# Substitutions in a helical minibinder against a DinB-like protein

Target, a DinB-like domain-containing protein from unclassified Chloroflexota: MTLADTFIRQFEGHNQRLRKAIEGLDPETLDRVIAPETNSIAVLIAHVSGSELGWLHLAAGREFKRDRDAEFRTRSKTAAELAAMIDRAARLMPDLVRGAIDGGLETVRRRRENEELTAGYSLIHALEHLAEHVGQIELTRQLVTRE

Starting design, a 64-residue minibinder: MSKEERYKELQDRIKAYLAYLDDLEENGGEGVPDEVKDKWYEVIEYQIKVFKEVLEAVEKEIAK

The two are predicted to dock like this:
Amino acid sequence: MTLADTFIRQFEGHNQRLRKAIEGLDPETLDRVIAPETNSIAVLIAHVSGSELGWLHLAAGREFKRDRDAEFRTRSKTAAELAAMIDRAARLMPDLVRGAIDGGLETVRRRRENEELTAGYSLIHALEHLAEHVGQIELTRQLVTRE
Amino acid sequence: MSKEERYKELQDRIKAYLAYLDDLEENGGEGVPDEVKDKWYEVIEYQIKVFKEVLEAVEKEIAK
Repeated sequence: MTLADTFIRQFEGHNQRLRKAIEGLDPETLDRVIAPETNSIAVLIAHVSGSELGWLHLAAGREFKRDRDAEFRTRSKTAAELAAMIDRAARLMPDLVRGAIDGGLETVRRRRENEELTAGYSLIHALEHLAEHVGQIELTRQLVTRE
Repeated sequence: MSKEERYKELQDRIKAYLAYLDDLEENGGEGVPDEVKDKWYEVIEYQIKVFKEVLEAVEKEIAK
């Protein structure tokens, strides 16, 4: 089992948990918030899919255009539409992980003009951020589906 | 550059995240609503397993 295979398996496991977290939910439930100023499942799915790809592209030294503000305006999506976002990230992930590792984890990547990070930091941060949001989404599902 | 040096930042970051998860599991549950507490612990245990597996893979690379 290569290091890349290990990362790919862990990203795949998290992406599978995301899909399970939205199964059977209609758009009204996907838009429900626990409290004012909290994020719905739909927003969190759009955000985490965008951030997974954003951090993985940075780790691989590749450009990625992202509209983070649009993620936080996500509304009226079906579970199938959100699953398509998850699936797009899942489809692109393996090549990005391999690219990040093959390019050398010590390689410096520029996130912004004044912010440089290593490929290794970007790769592990992608997984940490995904893991944290998967937990958040699963807890939110329990709270918005309780009777 | 040695393998240990090449993987040092990654290894250190994973160890720091595991320490954070251990502390969260031990000390972070007091504010968690009872109705989601079982799921909250399950999420943390899952993440600990994930990052332990990744750490082991990194350490195998260093040992090669």

The site was a largely helical face of the target, with L3 to R17 on one side and G120 to L143 on the other, bordered by L105, E106, T118 and R146. The binder covered it with two helices and the loop between them. All structures and binding effects described here were computed, not measured.

Each candidate carried one substitution and was compared with the working design, the best sequence up to that point, which at first was the starting design.

## R13M

R13M was predicted to bind more weakly and was not kept. In the binder's first helix, R13 lay against target Y121 and I124 and formed a salt bridge with target E128. Methionine preserved the nonpolar contacts but no longer reached E128. Arginine probably suited this position because it offered both a hydrocarbon stem for the hydrophobic surface and a charged tip for the acid beside it.

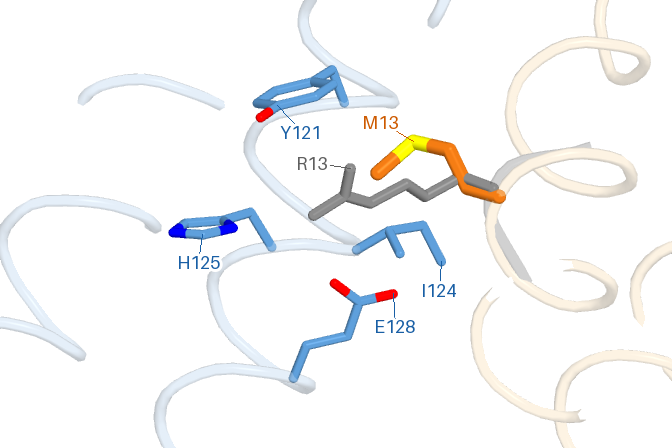
R13M near target Y121, I124, H125 and E128, with the old side chain in gray, the new one in orange and target residues in blue. The close-ups each come from a single predicted structure, whose polar contacts are dashed; a bond that most other predictions lack is treated as absent in the text.

## Y20F

Y20F was expected to reduce affinity sharply and was discarded. Binder Y20, in the first helix, had no persistent contact with the target. The phenylalanine met target T6, F7, Q10 and L127, but with the binder docked differently, so these were not simply additions to the original interface. The contacts did not explain why removing a hydroxyl had so large an effect.

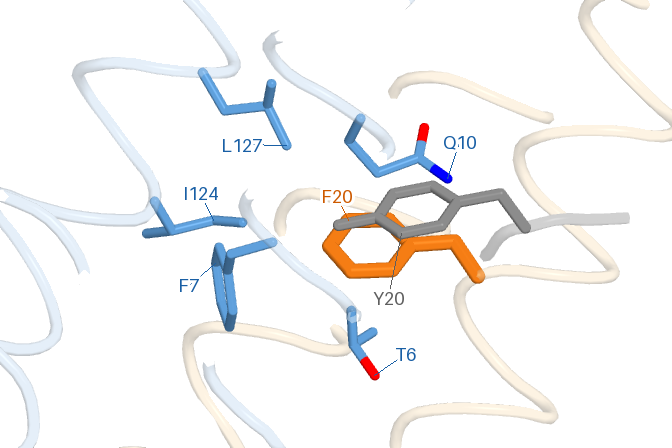
Y20F with target T6, F7, Q10, I124 and L127, the old binder superimposed on the new pose.

## V50L

The V50L candidate was predicted to bind much more weakly and was dropped. V50, in the binder's second helix, sat against target Q10 and H14. Leucine stayed on Q10 and gained a backbone hydrogen bond to it, but lost H14. Farther along the helix, binder E42 lost its salt bridge to target R17, and binder Q47 its hydrogen bond to the backbone of target A131. The larger side chain may have fitted poorly against these polar residues and disturbed the seating of the helix.

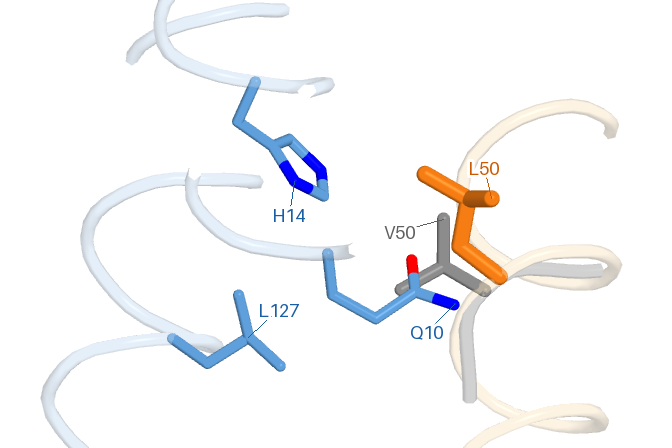
V50L beside target Q10, H14 and L127.

## R6M

R6M left predicted affinity essentially unchanged, so R6 stayed. This arginine in the binder's first helix formed a salt bridge with target E106, whereas methionine rested against target L105, G120 and I124. Binder M1 gained backbone hydrogen bonds, while binder Y7 lost target L105 and binder E9 lost target T118. This end of the interface appeared to have traded one set of interactions for another of similar value.

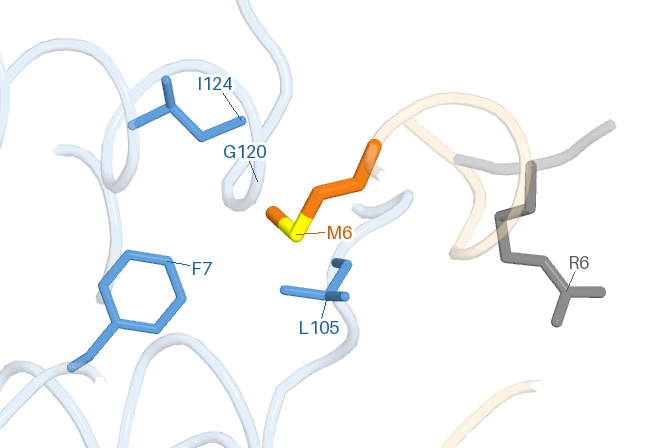
R6M with target F7, L105, G120 and I124, the old binder overlaid on the new pose.

## V50S

V50S was predicted to bind more tightly and became the working design. Where valine had only leaned against target Q10 and H14, serine formed hydrogen bonds with both. Neighboring binder V54 also gained contact with Q10. Together with the leucine result, this suggested that position 50 called for a small polar group able to pair with the target's amide and imidazole, and that added hydrophobic bulk was a liability.

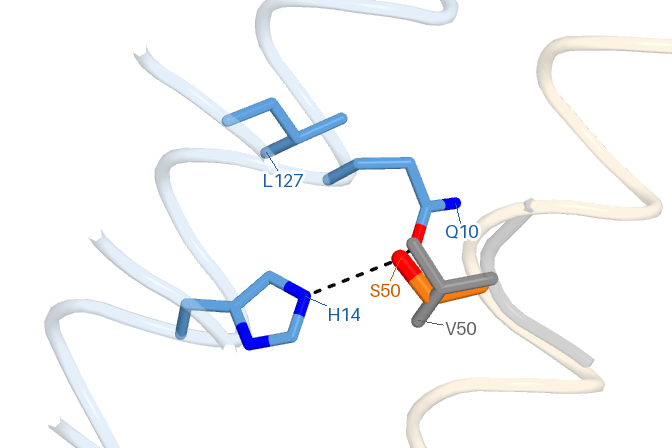
V50S beside target Q10, H14 and L127.

## V54Q

A large loss of affinity was predicted for V54Q, which was rejected. Binder V54, one turn beyond S50, nestled against target F7 and Q10. Glutamine found no lasting partner, and the binder adopted a different pose. A longer, polar side chain was probably a poor match for the aromatic surface of F7, even so close to a position that had welcomed serine.

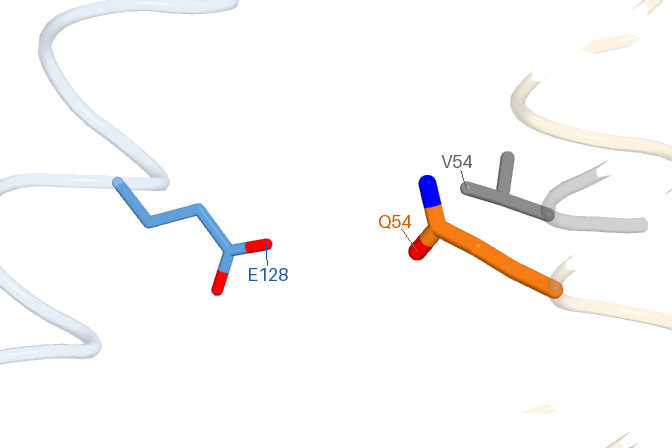
V54Q with target E128, the old binder superimposed on the new pose.

## K39L

K39L was expected to bind about as tightly as the working design and was not adopted. K39, early in the binder's second helix, lay along target E138, L139 and Q142. It formed a salt bridge with E138 but also came close to the like charge of target R17. Leucine retained the packing and removed both electrostatic interactions. The attraction and repulsion may have roughly cancelled, leaving the lysine's charge with little net value.

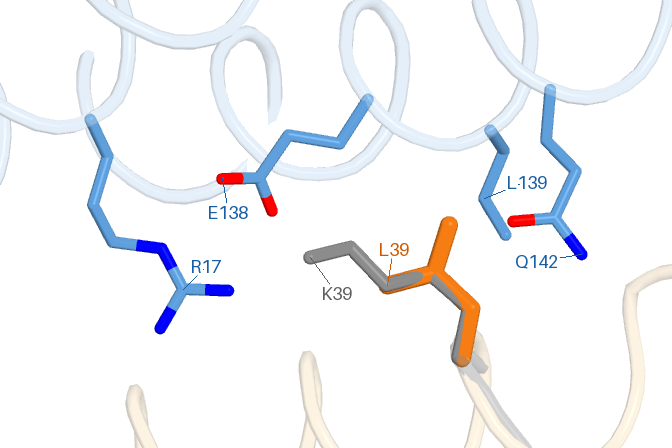
K39L among target R17, E138, L139 and Q142.

## E9G

E9G made no appreciable difference to predicted binding, and E9 was retained. In the binder's first helix, the glutamate touched target T118 and hydrogen-bonded to it. Glycine gave up that interaction, and nearby binder M1 and Y7 lost their respective contacts with target E106 and L3. Since glycine also tends to destabilize helices, the neutral result suggested that these peripheral interactions contributed little.

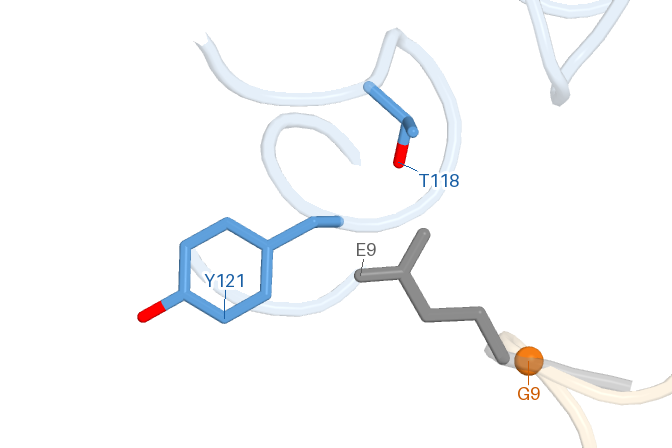
E9G near target T118 and Y121.

## F51P

F51P was predicted to bind far more weakly and was discarded. Binder F51 projected from the second helix onto target I124, L127, E128 and A131. With proline, no reliable binding arrangement emerged. Proline removed the broad aromatic surface and also lacks the backbone NH needed for helical hydrogen bonding, so lost packing and a distorted helix were both plausible causes.

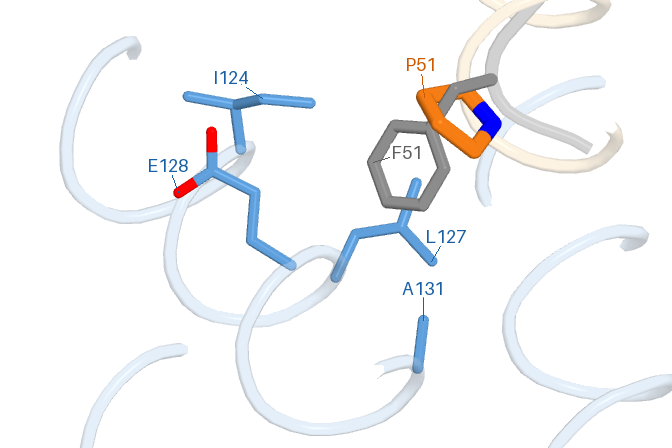
F51P with target I124, L127, E128 and A131.

## I14Y

I14Y, too, was expected to reduce affinity greatly and was set aside. I14, in the binder's first helix, rested on target I124, a residue it shared with binder L10, R13 and F51. The tyrosine variant could not be placed on the target with confidence. A bulky ring with a polar tip may have been too much for this closely shared hydrophobic patch.

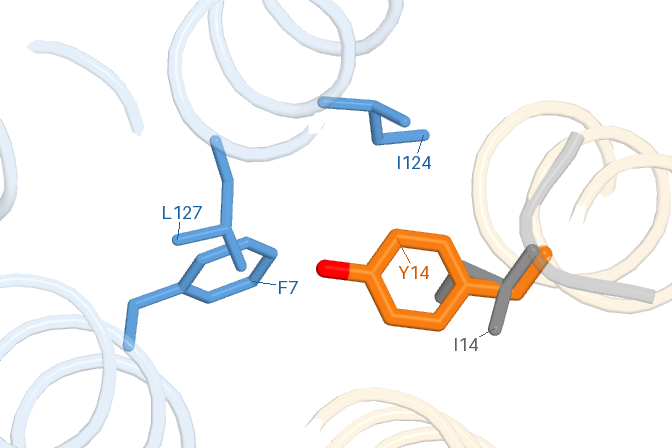
I14Y with target F7, I124 and L127.

## F51W

With F51W, predicted binding was much weaker, and phenylalanine stayed. Tryptophan still touched target I124, L127 and E128 but lost A131. Losses also appeared elsewhere, including those between binder L10 and target F7 and between binder V36 and target L139. Changes so far apart suggested that the larger ring had unsettled the fit of the whole binder. Alongside the proline result, this pointed to a need for the particular size and shape of phenylalanine.

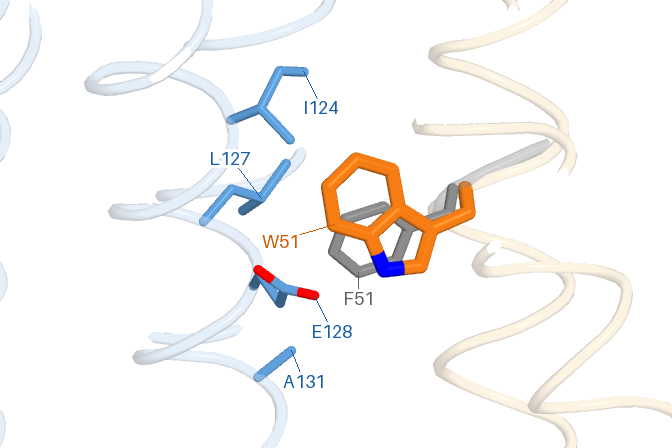
F51W against target I124, L127, E128 and A131.

## K39A

K39A was expected to reduce affinity and was not carried forward. Alanine lost the lysine's interactions with target E138 and only grazed L139 and Q142, while binder V36 lost contact with target L139. Leucine had also removed the charge, with no predicted penalty, so the likelier cause here was lost bulk. Position 39 seemed to need a side chain large enough to cover this surface.

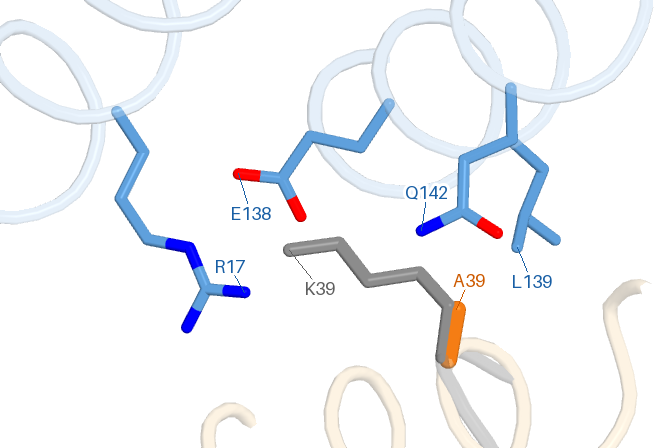
K39A among target R17, E138, L139 and Q142.

## Y46Q

The Y46Q candidate was predicted to bind much more weakly and was rejected. Y46, in the binder's second helix, lay against target H14 and R17, both of which can interact favorably with an aromatic face. Glutamine hydrogen-bonded to R17 but lost H14, and the salt bridge from binder E42 to target R17 disappeared. The new hydrogen bond apparently could not replace the ring, which may also have helped position R17 for that bridge.

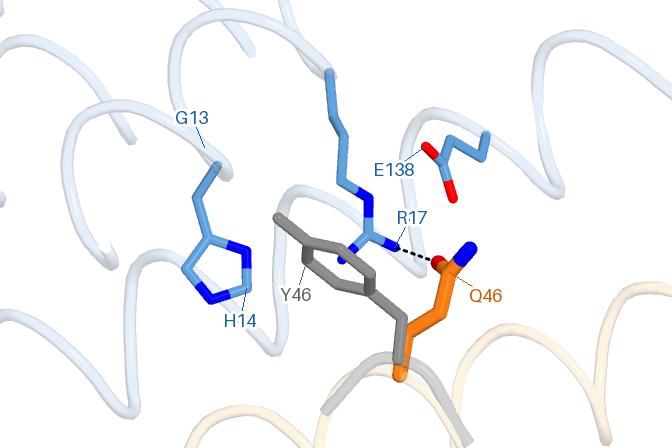
Y46Q near target G13, H14, R17 and E138.

## E61L

Predicted affinity was about the same with E61L, so the working design stood. E61, near the end of the binder's second helix, touched target L3, and leucine did likewise. A leucine pair might seem the better chemical match, but at the edge of the interface it may have buried little more surface than the glutamate's stem already did.

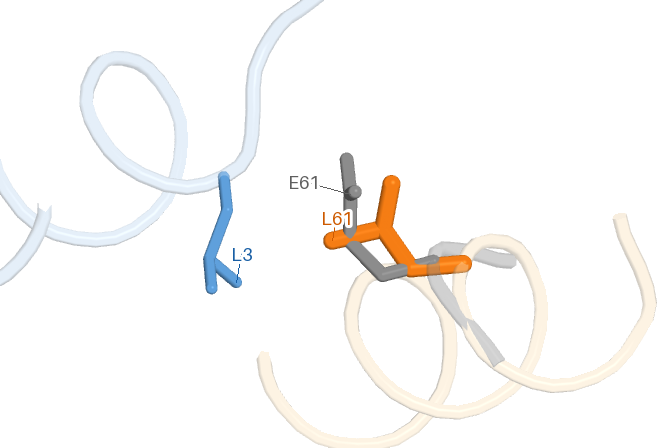
E61L beside target L3.

## V54T

V54T was expected to weaken binding severely and was dropped. Binder V54's fit against target F7 and Q10 gave way to a complex with no dependable pose. Threonine is nearly the same size and shape as valine, with a hydroxyl in place of one methyl group. Size alone was therefore unlikely to explain the glutamine result, and both variants suggested that position 54 needed to be nonpolar.

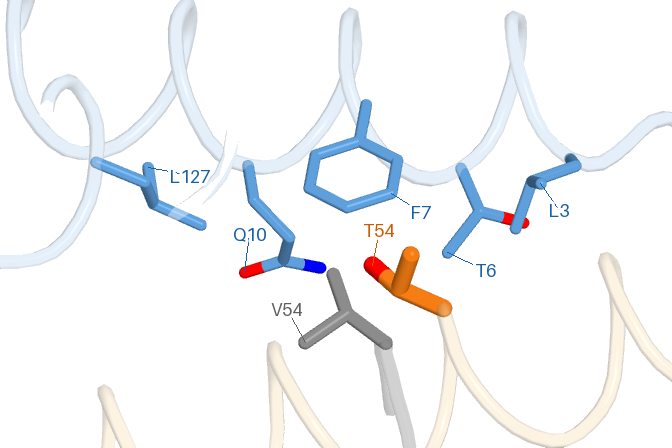
V54T with target L3, T6, F7, Q10 and L127, the variant overlaid on the earlier design's pose.

## L10F

L10F was predicted to bind neither more tightly nor more weakly, and L10 remained. In the binder's first helix, the leucine contacted target F7 and I124. Phenylalanine kept both and extended to target L105 and G120, while binder M1 and E61 lost contact with target E106 and L3, respectively. There was apparently room for a ring here, although the wider coverage brought no net gain.

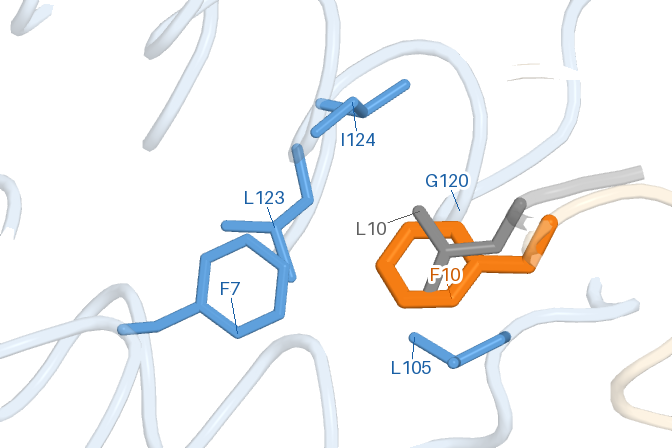
L10F among target F7, L105, G120, L123 and I124.

## Y17R

Y17R was expected to enhance affinity and joined V50S in the working design. Binder Y17, in the first helix, had rested against two acidic target residues, E128 and E132. Arginine gave up E132 but stayed against E128 and formed a salt bridge with it. A positive charge probably complemented this patch better than a neutral ring, consistent with the predicted cost of removing the charge at binder position 13.

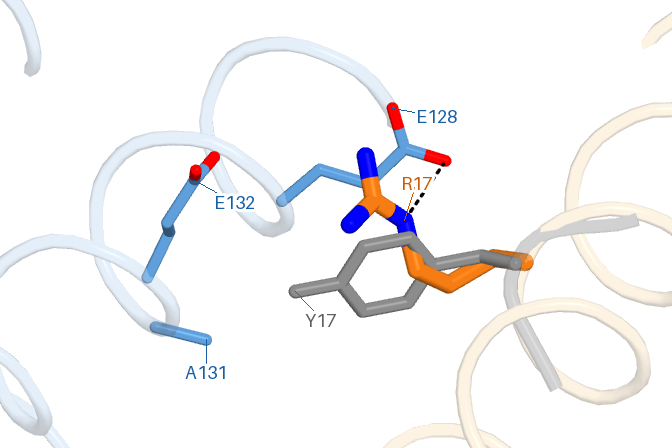
Y17R near target E128, A131 and E132.

## V36L

V36L had little effect on predicted affinity and was not kept. V36, in the loop between the binder's helices, touched target L139, Q142 and L143. Leucine held on to Q142 and L143 but lost L139, and binder E35 lost contact with target L143. The loop seemed able to accommodate a larger aliphatic residue without benefiting from it.

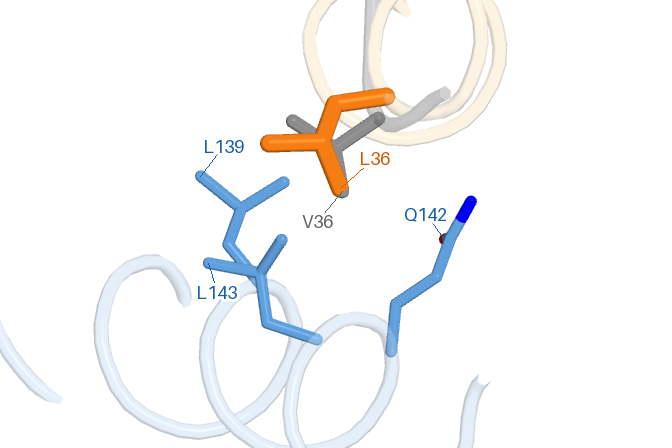
V36L beside target L139, Q142 and L143.

## The final design and the target's preferences

The best design carried Y17R/V50S. It was predicted to bind far more tightly than the starting design, and its interface was modelled with confidence.

Final sequence: MSKEERYKELQDRIKARLAYLDDLEENGGEGVPDEVKDKWYEVIEYQIKSFKEVLEAVEKEIAK

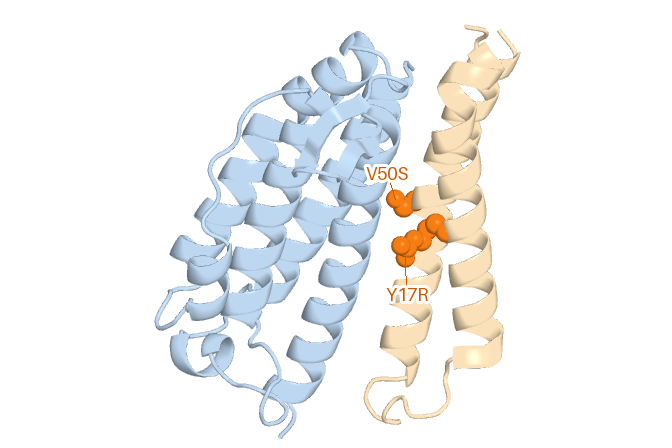
The final complex, with the target in pale blue, the binder in pale orange and the side chains that differ from the start as orange spheres.

The predictions favored a closely fitted hydrophobic center over target F7, I124, L127 and A131. On the binder, that meant isoleucine at 14, phenylalanine at 51, a compact nonpolar valine at 54, and leucine or phenylalanine at 10. Larger aromatics at 14 or 51, proline at 51 and polar residues at 54 all carried heavy predicted penalties.

Around that center, the predictions favored matching the target's polar groups. Arginines at binder positions 13 and 17 paired with target E128, a small serine at 50 hydrogen-bonded to target Q10 and H14, and tyrosine at 46 covered target H14 and R17. Binder position 39 appeared to need bulk more than charge, while 6, 9, 36 and 61 tolerated the substitutions tried without improving. The models argued against removing the charge at 13, enlarging 50, shrinking 39, and replacing the tyrosine at either 46 or 20, even though Y20 made no lasting contact with the target.